# Fitting an antibody to rabbit cystatin C

How can one binding surface satisfy oily side chains, polar backbone groups and charges of both signs? This site on rabbit cystatin C, a cysteine protease inhibitor, presents them all close together. Covering a nonpolar group tends to help, but a polar group stripped of water needs a new partner.

The binder is an antibody Fv, and each round tests substitutions on the current lead, the best design so far. All structures and effects come from computed assessments of the interface, with nothing measured by experiment.

Target sequence: ARTRQSPRLLGGLEDVDAQEKDVQRALGFAESEYNKGSNDRYHSRALQVVRARRQIVSGVKYYLDVLIGRTTCTKTQTNLANCPFHDQPDLQRKMLCSFEIYSVPWLNKISLLKSDCQNA

Starting design: VH: EVQLVQSGAEVKKPGASVKVSCKASGYTFTSHAMHWVRQAPGQGLEWIGGIVILIDEAKYRRKFQGRVTMTADTSTSTVYMELSSLRSEDTAVYYCTRSYLTSSTVYFDYWGQGTLVTVSS VL: DVQVTQSPSSLSASVGDRVTITCRSSQSVSFSNYKNALSWYLHKPGKAPQLLIYGASTRASGVPDRFSGSGSGTDFTLTISSLQPEDFATYYCLQIGGTSTTFGQGTKVEIK

Co-folded model of the target and the binder:
Amino acid sequence: ARTRQSPRLLGGLEDVDAQEKDVQRALGFAESEYNKGSNDRYHSRALQVVRARRQIVSGVKYYLDVLIGRTTCTKTQTNLANCPFHDQPDLQRKMLCSFEIYSVPWLNKISLLKSDCQNA
Amino acid sequence: EVQLVQSGAEVKKPGASVKVSCKASGYTFTSHAMHWVRQAPGQGLEWIGGIVILIDEAKYRRKFQGRVTMTADTSTSTVYMELSSLRSEDTAVYYCTRSYLTSSTVYFDYWGQGTLVTVSS
Amino acid sequence: DVQVTQSPSSLSASVGDRVTITCRSSQSVSFSNYKNALSWYLHKPGKAPQLLIYGASTRASGVPDRFSGSGSGTDFTLTISSLQPEDFATYYCLQIGGTSTTFGQGTKVEIK
């Protein structure tokens, strides 16, 4: 009889280090999609990755729980990656977002499957 | 157990289209991409394209772009490949095959039985 | 496009012989976290292809110990240490990359 290698836990969800190169790419994509969908004239970026999880399912699915902070830069400015965060009470805005991002490395394709944000 | 069962042989005339089906069972249909590979008589294996069913996204080899469409029906766990504007050189055995993705590699682990498509006048 | 060339295109061998088949891609196929997304398949007329080796060097479930794979980057090798009667077939390598997915042209292993 054919000896079947035990399947890895395909669909197994694992906590991962947010600093891993692939997680950082997924985070960058999530930030970009957040800003595209936002009505805010200010650019926002990640203050903190609260939790990062990864699942292999036909591609790589990322679950990122991220504290998004409004920056002092508008979306039309250049060099947005290092914009300081607003820290004045009237302008400060923080959002707790859960992103589901799907990457298909062999297609060089990345998609936002789900985004759920609430005021922090 | 994983099974991929394809539709039966087809005979077509040049200029027509063919639609080959591949019914999957034994696993969660959306958890793996499906690919199509063909072998013409006297030739090697040739990748045609693949579909990521979870997001309904397909990618095709450049030479087939514009002539091939891959779709999936999650209610029947079936993938379809439609090839249009058929030519005699499209005569081949067409296989569906499932890709298996790990954290570090990807490969085709299960194959359908093949479907002979003959294009002749 | 990435080109994948196998060598030799065909060979004649006897049962018990050691057989070595090479696969060379025109460029290294690394994308994201994937290195050596290179796999080997056995194909007999009238049957579906069968996976032998994935990740350049890992034997698939149920594949006998006589099959081994090695290599990285652009150069890969399939070795059959002692050819058996059921091993007479055509062998293909497959490179899966972010921009292309390409089979080698195949190596037909025939009985001498």
């Amino acid at each position: 009889a054919r000896t079947r290698q035990s399947p890895r836990l395909l669909g197994g969800l694992e906590d991962v280090d947010a600093q891993e190169k692939d997680v950082q790419r997924a985070l960058g994509f999530a930030e970009s999609e957040y800003n595209k969908g936002s009505n805010d004239r200010y650019h926002s970026r990640a203050l903190q990755v609260v939790r990062a999880r990864r699942q292999i399912v036909s591609g790589v699915k990322y679950y990122l729980d991220v504290l998004i902070g409004r920056t002092t830069c508008t979306k039309t400015q250049t060099n947005l990656a290092n914009c300081p965060f607003h820290d004045q009470p009237d302008l400060q805005r923080k959002m707790l977002c859960s992103f589901e991002i799907y990457s298909v490395p062999w297609l060089n394709k990345i998609s936002l499957l789900k985004s759920d944000c609430q005021n922090a | 157990e994983v099974q991929l069962v394809q539709s039966g042989a087809e005979v077509k005339k040049p200029g027509a289209s063919v639609k080959v089906s591949c019914k999957a069972s034994g696993y969660t249909f959306t958890s793996h991409a499906m690919h199509w590979v063909r072998q013409a008589p006297g030739q090697g294996l040739e990748w045609i394209g693949g579909i990521v069913i979870l997001i309904d996204e397909a990618k095709y080899r450049r030479k087939f772009q514009g002539r091939v469409t891959m779709t999936a029906d999650t209610s029947t766990s079936t993938v379809y490949m439609e090839l249009s504007s058929l030519r005699s050189e499209d005569t081949a055995v067409y296989y569906c095959t499932r890709s298996y993705l790990t954290s570090s590699t990807v490969y085709f682990d299960y194959w359908g039985q093949g479907t002979l498509v003959t294009v002749s006048s | 496009d990435v080109q994948v060339t196998q060598s030799p295109s065909s060979l004649s061998a006897s049962v018990g012989d050691r057989v070595t088949i090479t696969c060379r891609s025109s460029q290294s196929v690394s994308f994201s976290n994937y290195k050596n997304a290179l796999s080997w398949y056995l194909h007999k007329p009238g049957k579906a292809p069968q996976l032998l080796i994935y990740g350049a060097s890992t034997r698939a479930s149920g594949v006998p110990d006589r099959f081994s794979g090695s290599g990285s980057g652009t150069d890969f090798t399939l070795t059959i240490s002692s050819l058996q009667p059921e091993d007479f077939a055509t062998y293909y390598c497959l490179q899966i990359g972010g921009t292309s997915t390409t089979f080698g042209q195949g190596t037909k292993v025939e009985i001498k």

Binder residues are marked VH or VL, and numbering is sequential along each chain.

## The first two VH loops and their neighbors

What does VH L54M with VL S32Y do? The starting design has no reliable placement on the target, so the original contacts are unknown. The pair is predicted to be neutral. Placement remains uncertain, and the starting design stays the current lead.

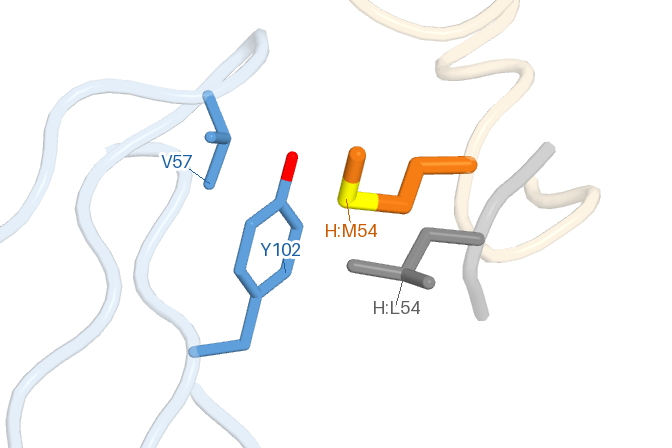
VH L54M near target V57 and Y102, with the old side chain gray, the new one orange and target residues blue. Here and below, any dashes link polar atoms that lie close in one sampled model; some don't hold up in repeat predictions, and the text doesn't count them.

How do two tyrosines, VH H32Y/V52Y, fare in CDR-H1 and CDR-H2, where the old contacts are also unknown? They come out behind in the prediction. No dependable complex emerges to show why.

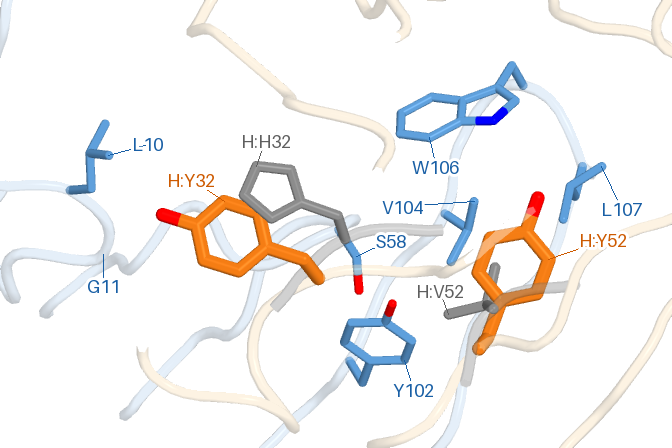
VH H32Y/V52Y with target residues including L10, S58, Y102 and W106.

What about VH L54I/T102I, at CDR-H2 and CDR-H3 positions with no established partners? Predicted binding is weaker, and the pair is dropped. The binding geometry is too uncertain to supply a reason.

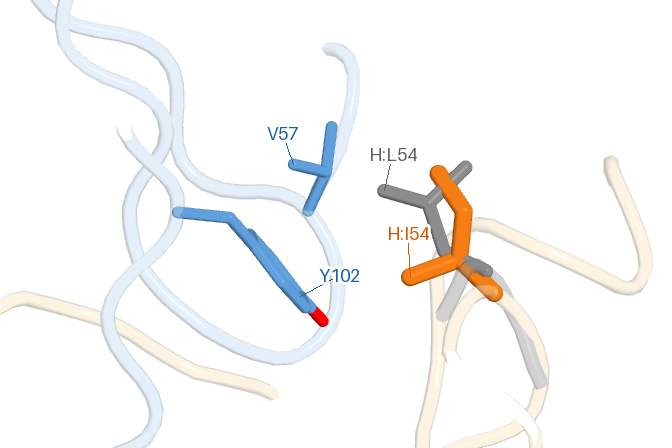
VH L54I beside target V57 and Y102.

What follows from VH H32V/V52N, again without known starting contacts? The pair is predicted to be beneficial and gives the new current lead. A defined complex appears, in which VH N52 hydrogen-bonds to the backbone and side chain of target S58 and to target Y102, while VH V32 only grazes S58. An amide can both donate and accept hydrogen bonds, which probably suits these strand residues, though this round cannot separate the two substitutions.

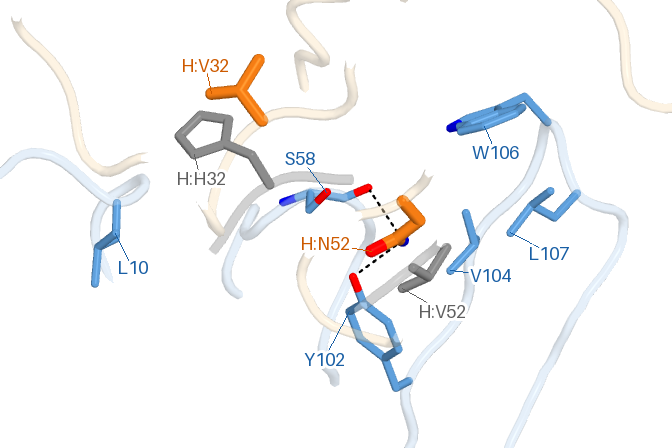
VH H32V/V52N with target residues including L10, S58 and Y102.

## The target strands and the neighboring helix

How does VH L101F with VL S32D compare? VH L101 in CDR-H3 rests against target I56 and G59, and VL S32 in CDR-L1 hydrogen-bonds to R25 on a target helix. The variant comes out behind in the prediction. The phenylalanine additionally reaches target S58 and W106, and the aspartate forms a salt bridge with R25, so the contacts offer no simple explanation. One possible cost is placing that aspartate against the like charge of target D22.

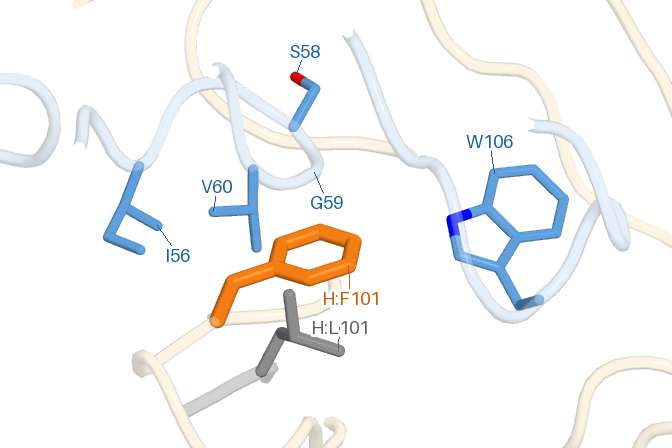
VH L101F among target I56, S58, G59, V60 and W106.

What happens with VH N52V and VL N33G? The first asparagine hydrogen-bonds to target S58 and Y102, and the second lies against target D22. The combination is predicted to be deleterious. The binder no longer has a reliable placement, plausibly because valine cannot make those side-chain hydrogen bonds, although the glycine could also contribute.

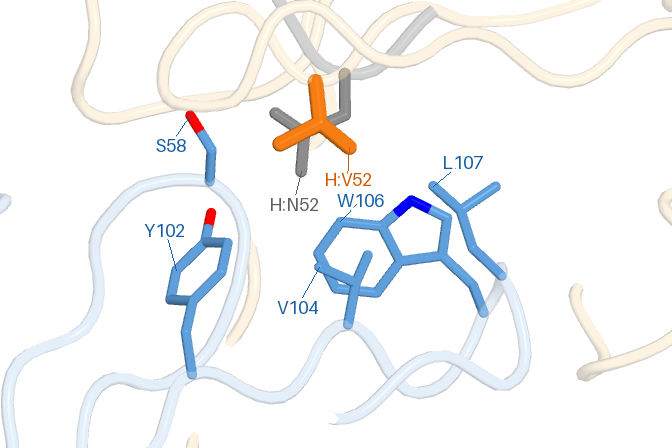
VH N52V with target residues including S58, Y102 and W106.

And what does VH N52V do alone, at the position bonded to target S58 and Y102? Predicted binding is weaker, and the placement again becomes uncertain. VH V32 is still present, so it is evidently not enough by itself. This isolates the value of VH N52, which is retained and probably anchors the complex through its hydrogen bonds.

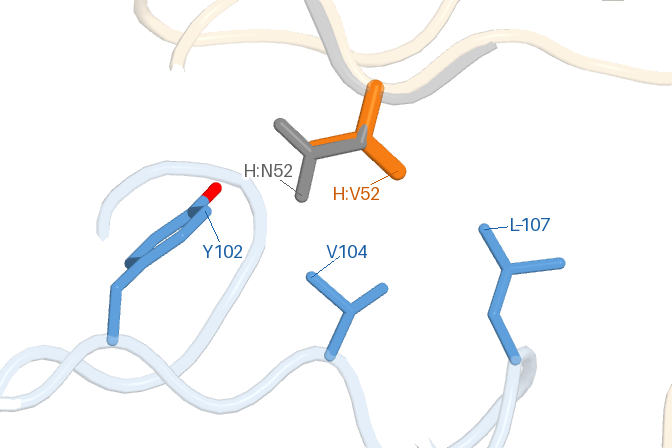
VH N52V near target Y102, V104 and L107, with the old binder laid onto the new pose.

## CDR-H3 and the charged patch

What is the effect of VH S103D, where serine only brushes target R54 and I56? It is predicted to be neutral, so serine stays. The aspartate makes a salt bridge with target R54, but VH R98 also comes near the positive target R8. That repulsion, or the cost of dehydrating a carboxylate, may offset the gain.

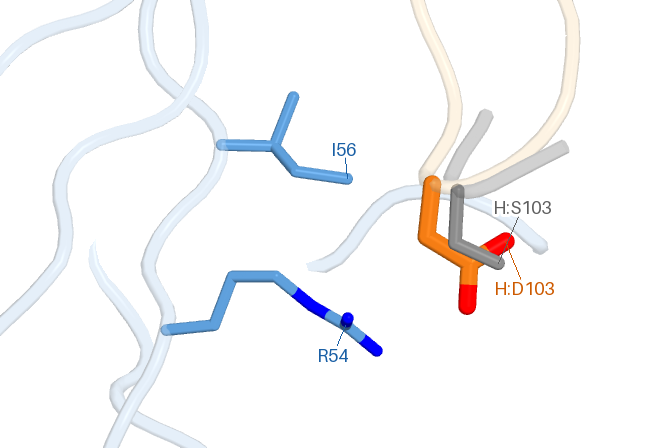
VH S103D beside target R54 and I56.

How does VH S103E fare, starting from the same faint contacts with target R54 and I56? It comes out ahead in the prediction and is carried forward. The glutamate lies against target R54, with no salt bridge evident at this stage. Since aspartate brings the same charge without a gain, the extra reach and packing of glutamate probably matter.

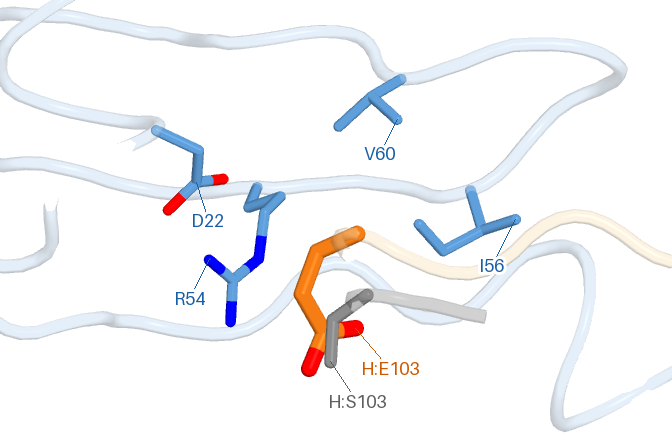
VH S103E with target D22, R54, I56 and V60.

## Contacts across the VH and VL loops

What comes of VH S31M with VL S32Q/G98S? VH S31 hydrogen-bonds through its backbone to target S58, and VL S32 bonds to target R25. VL G98 in CDR-L3 skims target P105 through N108. The set is predicted to be beneficial and joins the current lead. VH M31 keeps a backbone bond to S58 and adds nonpolar contact with target L10 and V57, VL Q32 keeps a backbone bond to R25, and VL S98 settles against N108. Closer packing may explain the gain, but no single substitution can claim it.

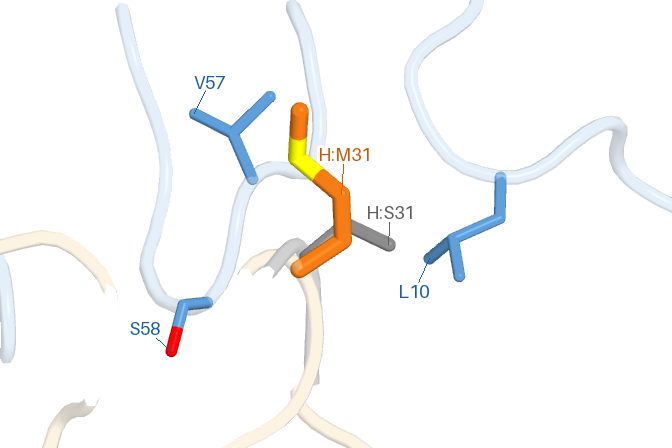
VH S31M beside target L10, V57 and S58.

Does VL F31Y/Q32S change anything? VL F31 lightly contacts target P105 and N108, while the backbone of VL Q32 bonds to target R25. Predicted binding is about the same, and the current lead stands. The tyrosine meets P105 and hydrogen-bonds to target S103, and the serine preserves the bond to R25. The added hydrogen bond may merely replace one made with water.

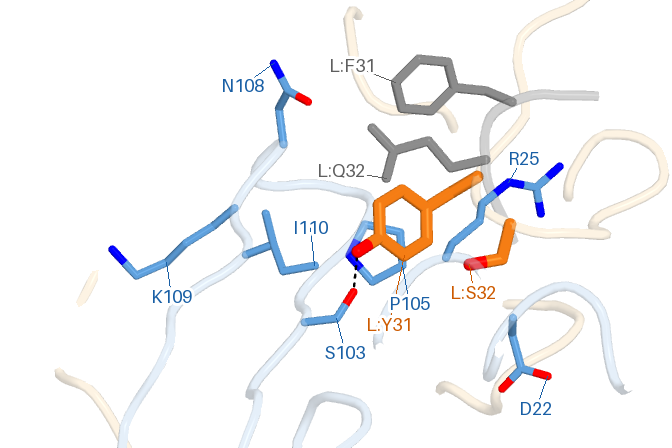
VL F31Y/Q32S with target residues including D22, R25, S103 and P105.

Where does VH V32L/E103N with VL Q32D leave the design? VH V32 touches target L10, and VL Q32 bonds to target R25. VH E103 now forms salt bridges with target R8 and R54, though it also lies near target E20. The variant falls behind in the prediction. Leucine still touches L10 and aspartate pairs with R25, but asparagine contacts target D22 and R54 without either salt bridge. Losing that charge is a plausible cause, although the other substitutions may share the cost.

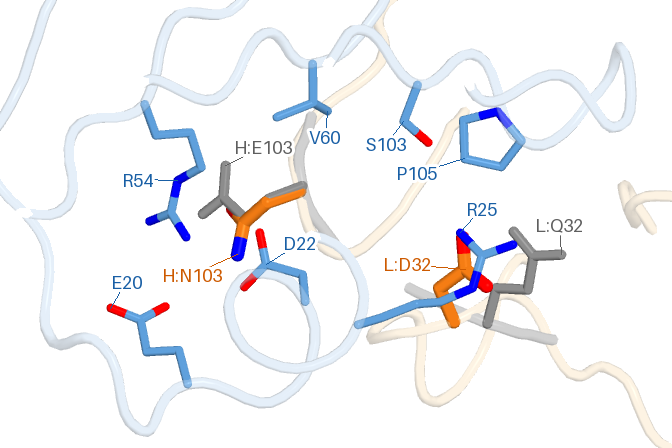
VH E103N and VL Q32D with target residues including E20, D22, R25 and R54.

What results from VH M31I/K59Y? VH M31 contacts target L10, V57 and S58, while VH K59 in CDR-H2 hydrogen-bonds to the backbone of target W106 and leans on target L107. Predicted binding is far weaker. Isoleucine preserves the methionine's contacts, whereas tyrosine keeps L107 but loses the hydrogen bond. VH A33 and H35 also lose W106, and VH I55 loses target K109. This suggests that the tyrosine disturbs the fit around W106, without proving it.

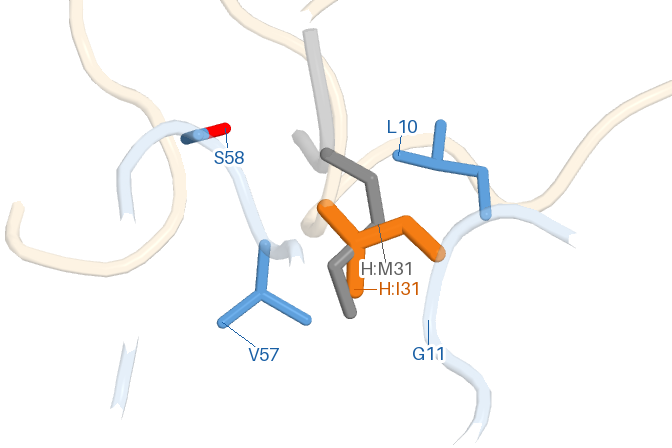
VH M31I near target L10, G11, V57 and S58.

How does the interface respond to VH S99L with VL G97S? VH S99 in CDR-H3 has no consistent target partner, and VL G97 only skirts target P105 and W106. The pair comes out ahead in the prediction and is kept. VH L99 now sits against W106, VL S97 remains marginal, and VH V32 loses its contact with target L10. Covering the tryptophan ring with leucine is the likeliest benefit, though neither substitution is tested alone.

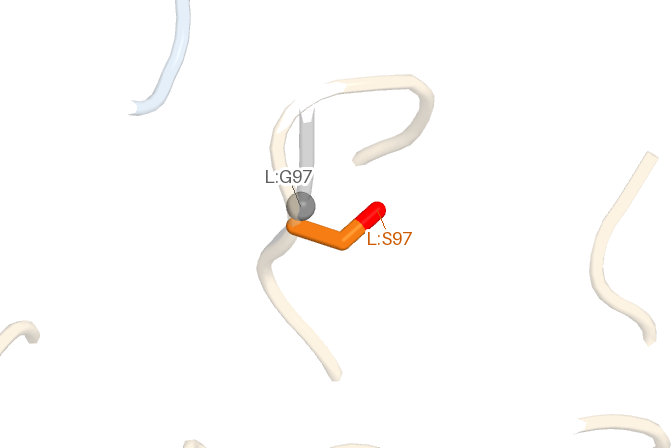
VL G97S, with no target residue close enough to be drawn.

What if serines return through VH M31S and VL Q32S? The methionine now contacts target V57 and S58, and the glutamine rests on target R25 and P105. The change is predicted to be neutral, leaving the current lead in place. VH S31 keeps the backbone bond to S58 and touches target L10, while VL S32 hydrogen-bonds to R25. Neither long side chain appears essential here.

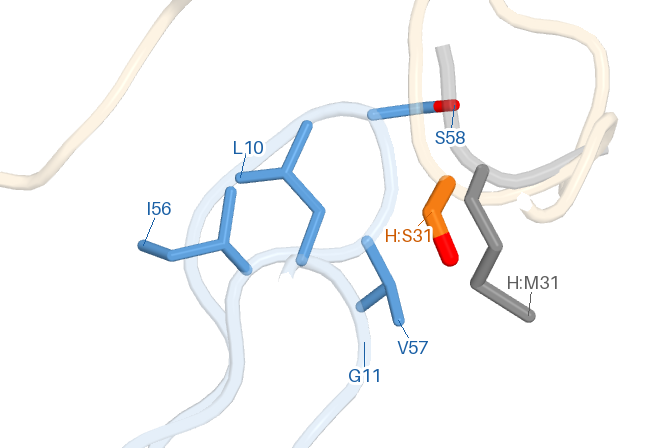
VH M31S with target residues including L10, V57 and S58.

## CDR-H2 and its surroundings

What does VH H35W/I55W/K59V do? VH H35 contacts target W106, VH I55 lies against target Y102 and K109, and VH K59 engages target L107 and the W106 backbone. The set is predicted to be strongly deleterious. No trustworthy placement remains. Crowding by two tryptophans or loss of the lysine's hydrogen bond could be responsible, but there are no reliable new contacts to check.

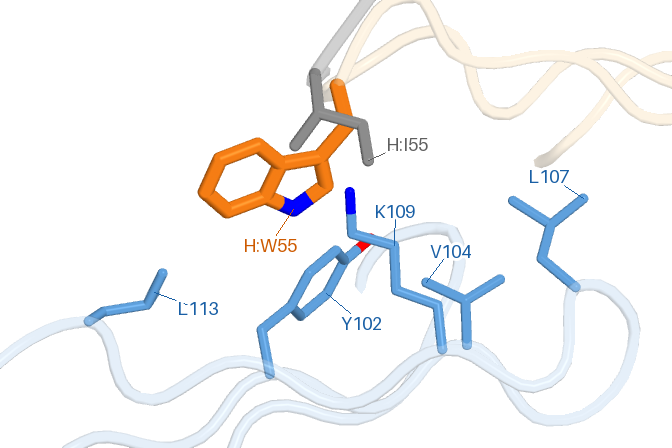
VH I55W among target Y102, V104, L107, K109 and L113.

How does VH L54I/E103S turn out? VH L54 touches target V57, and VH E103 pairs with target R8 and R54 while lying near the acidic target E14 and E20. The pair comes out behind in the prediction. Isoleucine keeps V57 and adds target S58, while serine touches R54 without the salt bridges. Lost charge pairing is a reasonable explanation, but VH L54I also appears in an earlier losing pair and may contribute.

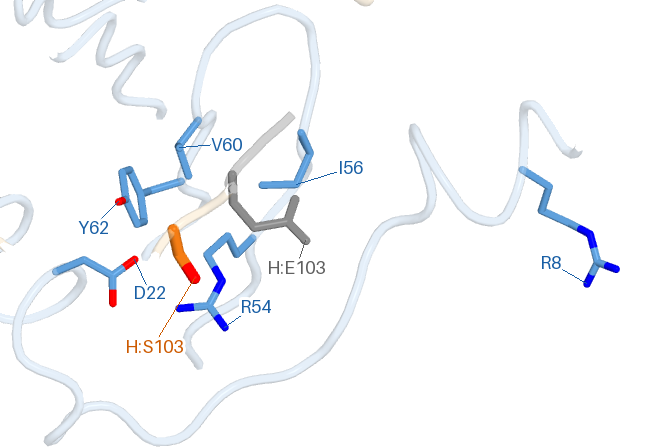
VH E103S with target residues including R8, D22 and R54.

What happens when VH I55S replaces the side chain resting on target Y102 and K109? Predicted binding is much weaker, so isoleucine stays. Serine scarcely reaches Y102, VH N52 loses its bond to the target S58 backbone, and VH E57 loses its packing against K109. The isoleucine probably both covers nonpolar surface and steadies the neighboring contacts of its loop.

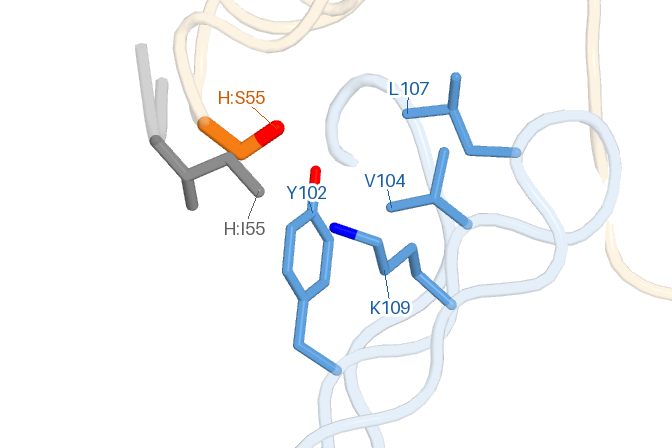
VH I55S beside target Y102, V104, L107 and K109.

## The whole interface

The best design overall is the lead formed in round 14, carrying VH S31M/H32V/V52N/S99L/S103E and VL S32Q/G97S/G98S. It comes out far ahead of the start in the prediction, and its interface is modelled with confidence.

Final design: VH: EVQLVQSGAEVKKPGASVKVSCKASGYTFTMVAMHWVRQAPGQGLEWIGGINILIDEAKYRRKFQGRVTMTADTSTSTVYMELSSLRSEDTAVYYCTRLYLTESTVYFDYWGQGTLVTVSS VL: DVQVTQSPSSLSASVGDRVTITCRSSQSVSFQNYKNALSWYLHKPGKAPQLLIYGASTRASGVPDRFSGSGSGTDFTLTISSLQPEDFATYYCLQISSTSTTFGQGTKVEIK

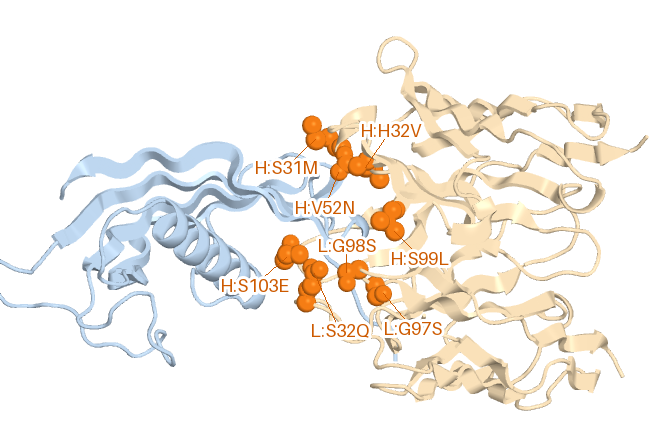
The final complex, with the target pale blue, the binder pale orange and side chains that differ from the start shown as orange spheres.

The predictions favor a binder whose CDR-H2 combines hydrogen bonding with nonpolar packing: asparagine at VH 52 for target S58 and Y102, and a hydrophobic isoleucine at VH 55 against target Y102 and K109. They also favor glutamate over serine at VH 103, near target R8 and R54, where the shorter aspartate brings no gain. Single substitutions support all three preferences.

With less certainty, they favor surrounding target W106 with VH A33, H35 and an aliphatic side chain at VH 99, while VH K59 bonds to its backbone. VH 31 and VL 32 tolerate serine as well as their longer residues.

The predictions argue against valine at VH 52 and serine at VH 55. Combined substitutions also warn against removing the charge at VH 103, replacing VH K59, crowding the interface with tryptophans or placing aspartate at VL 32. An added salt bridge or hydrogen bond does not by itself ensure stronger predicted binding, so each needs to be judged alongside what happens to its neighbors.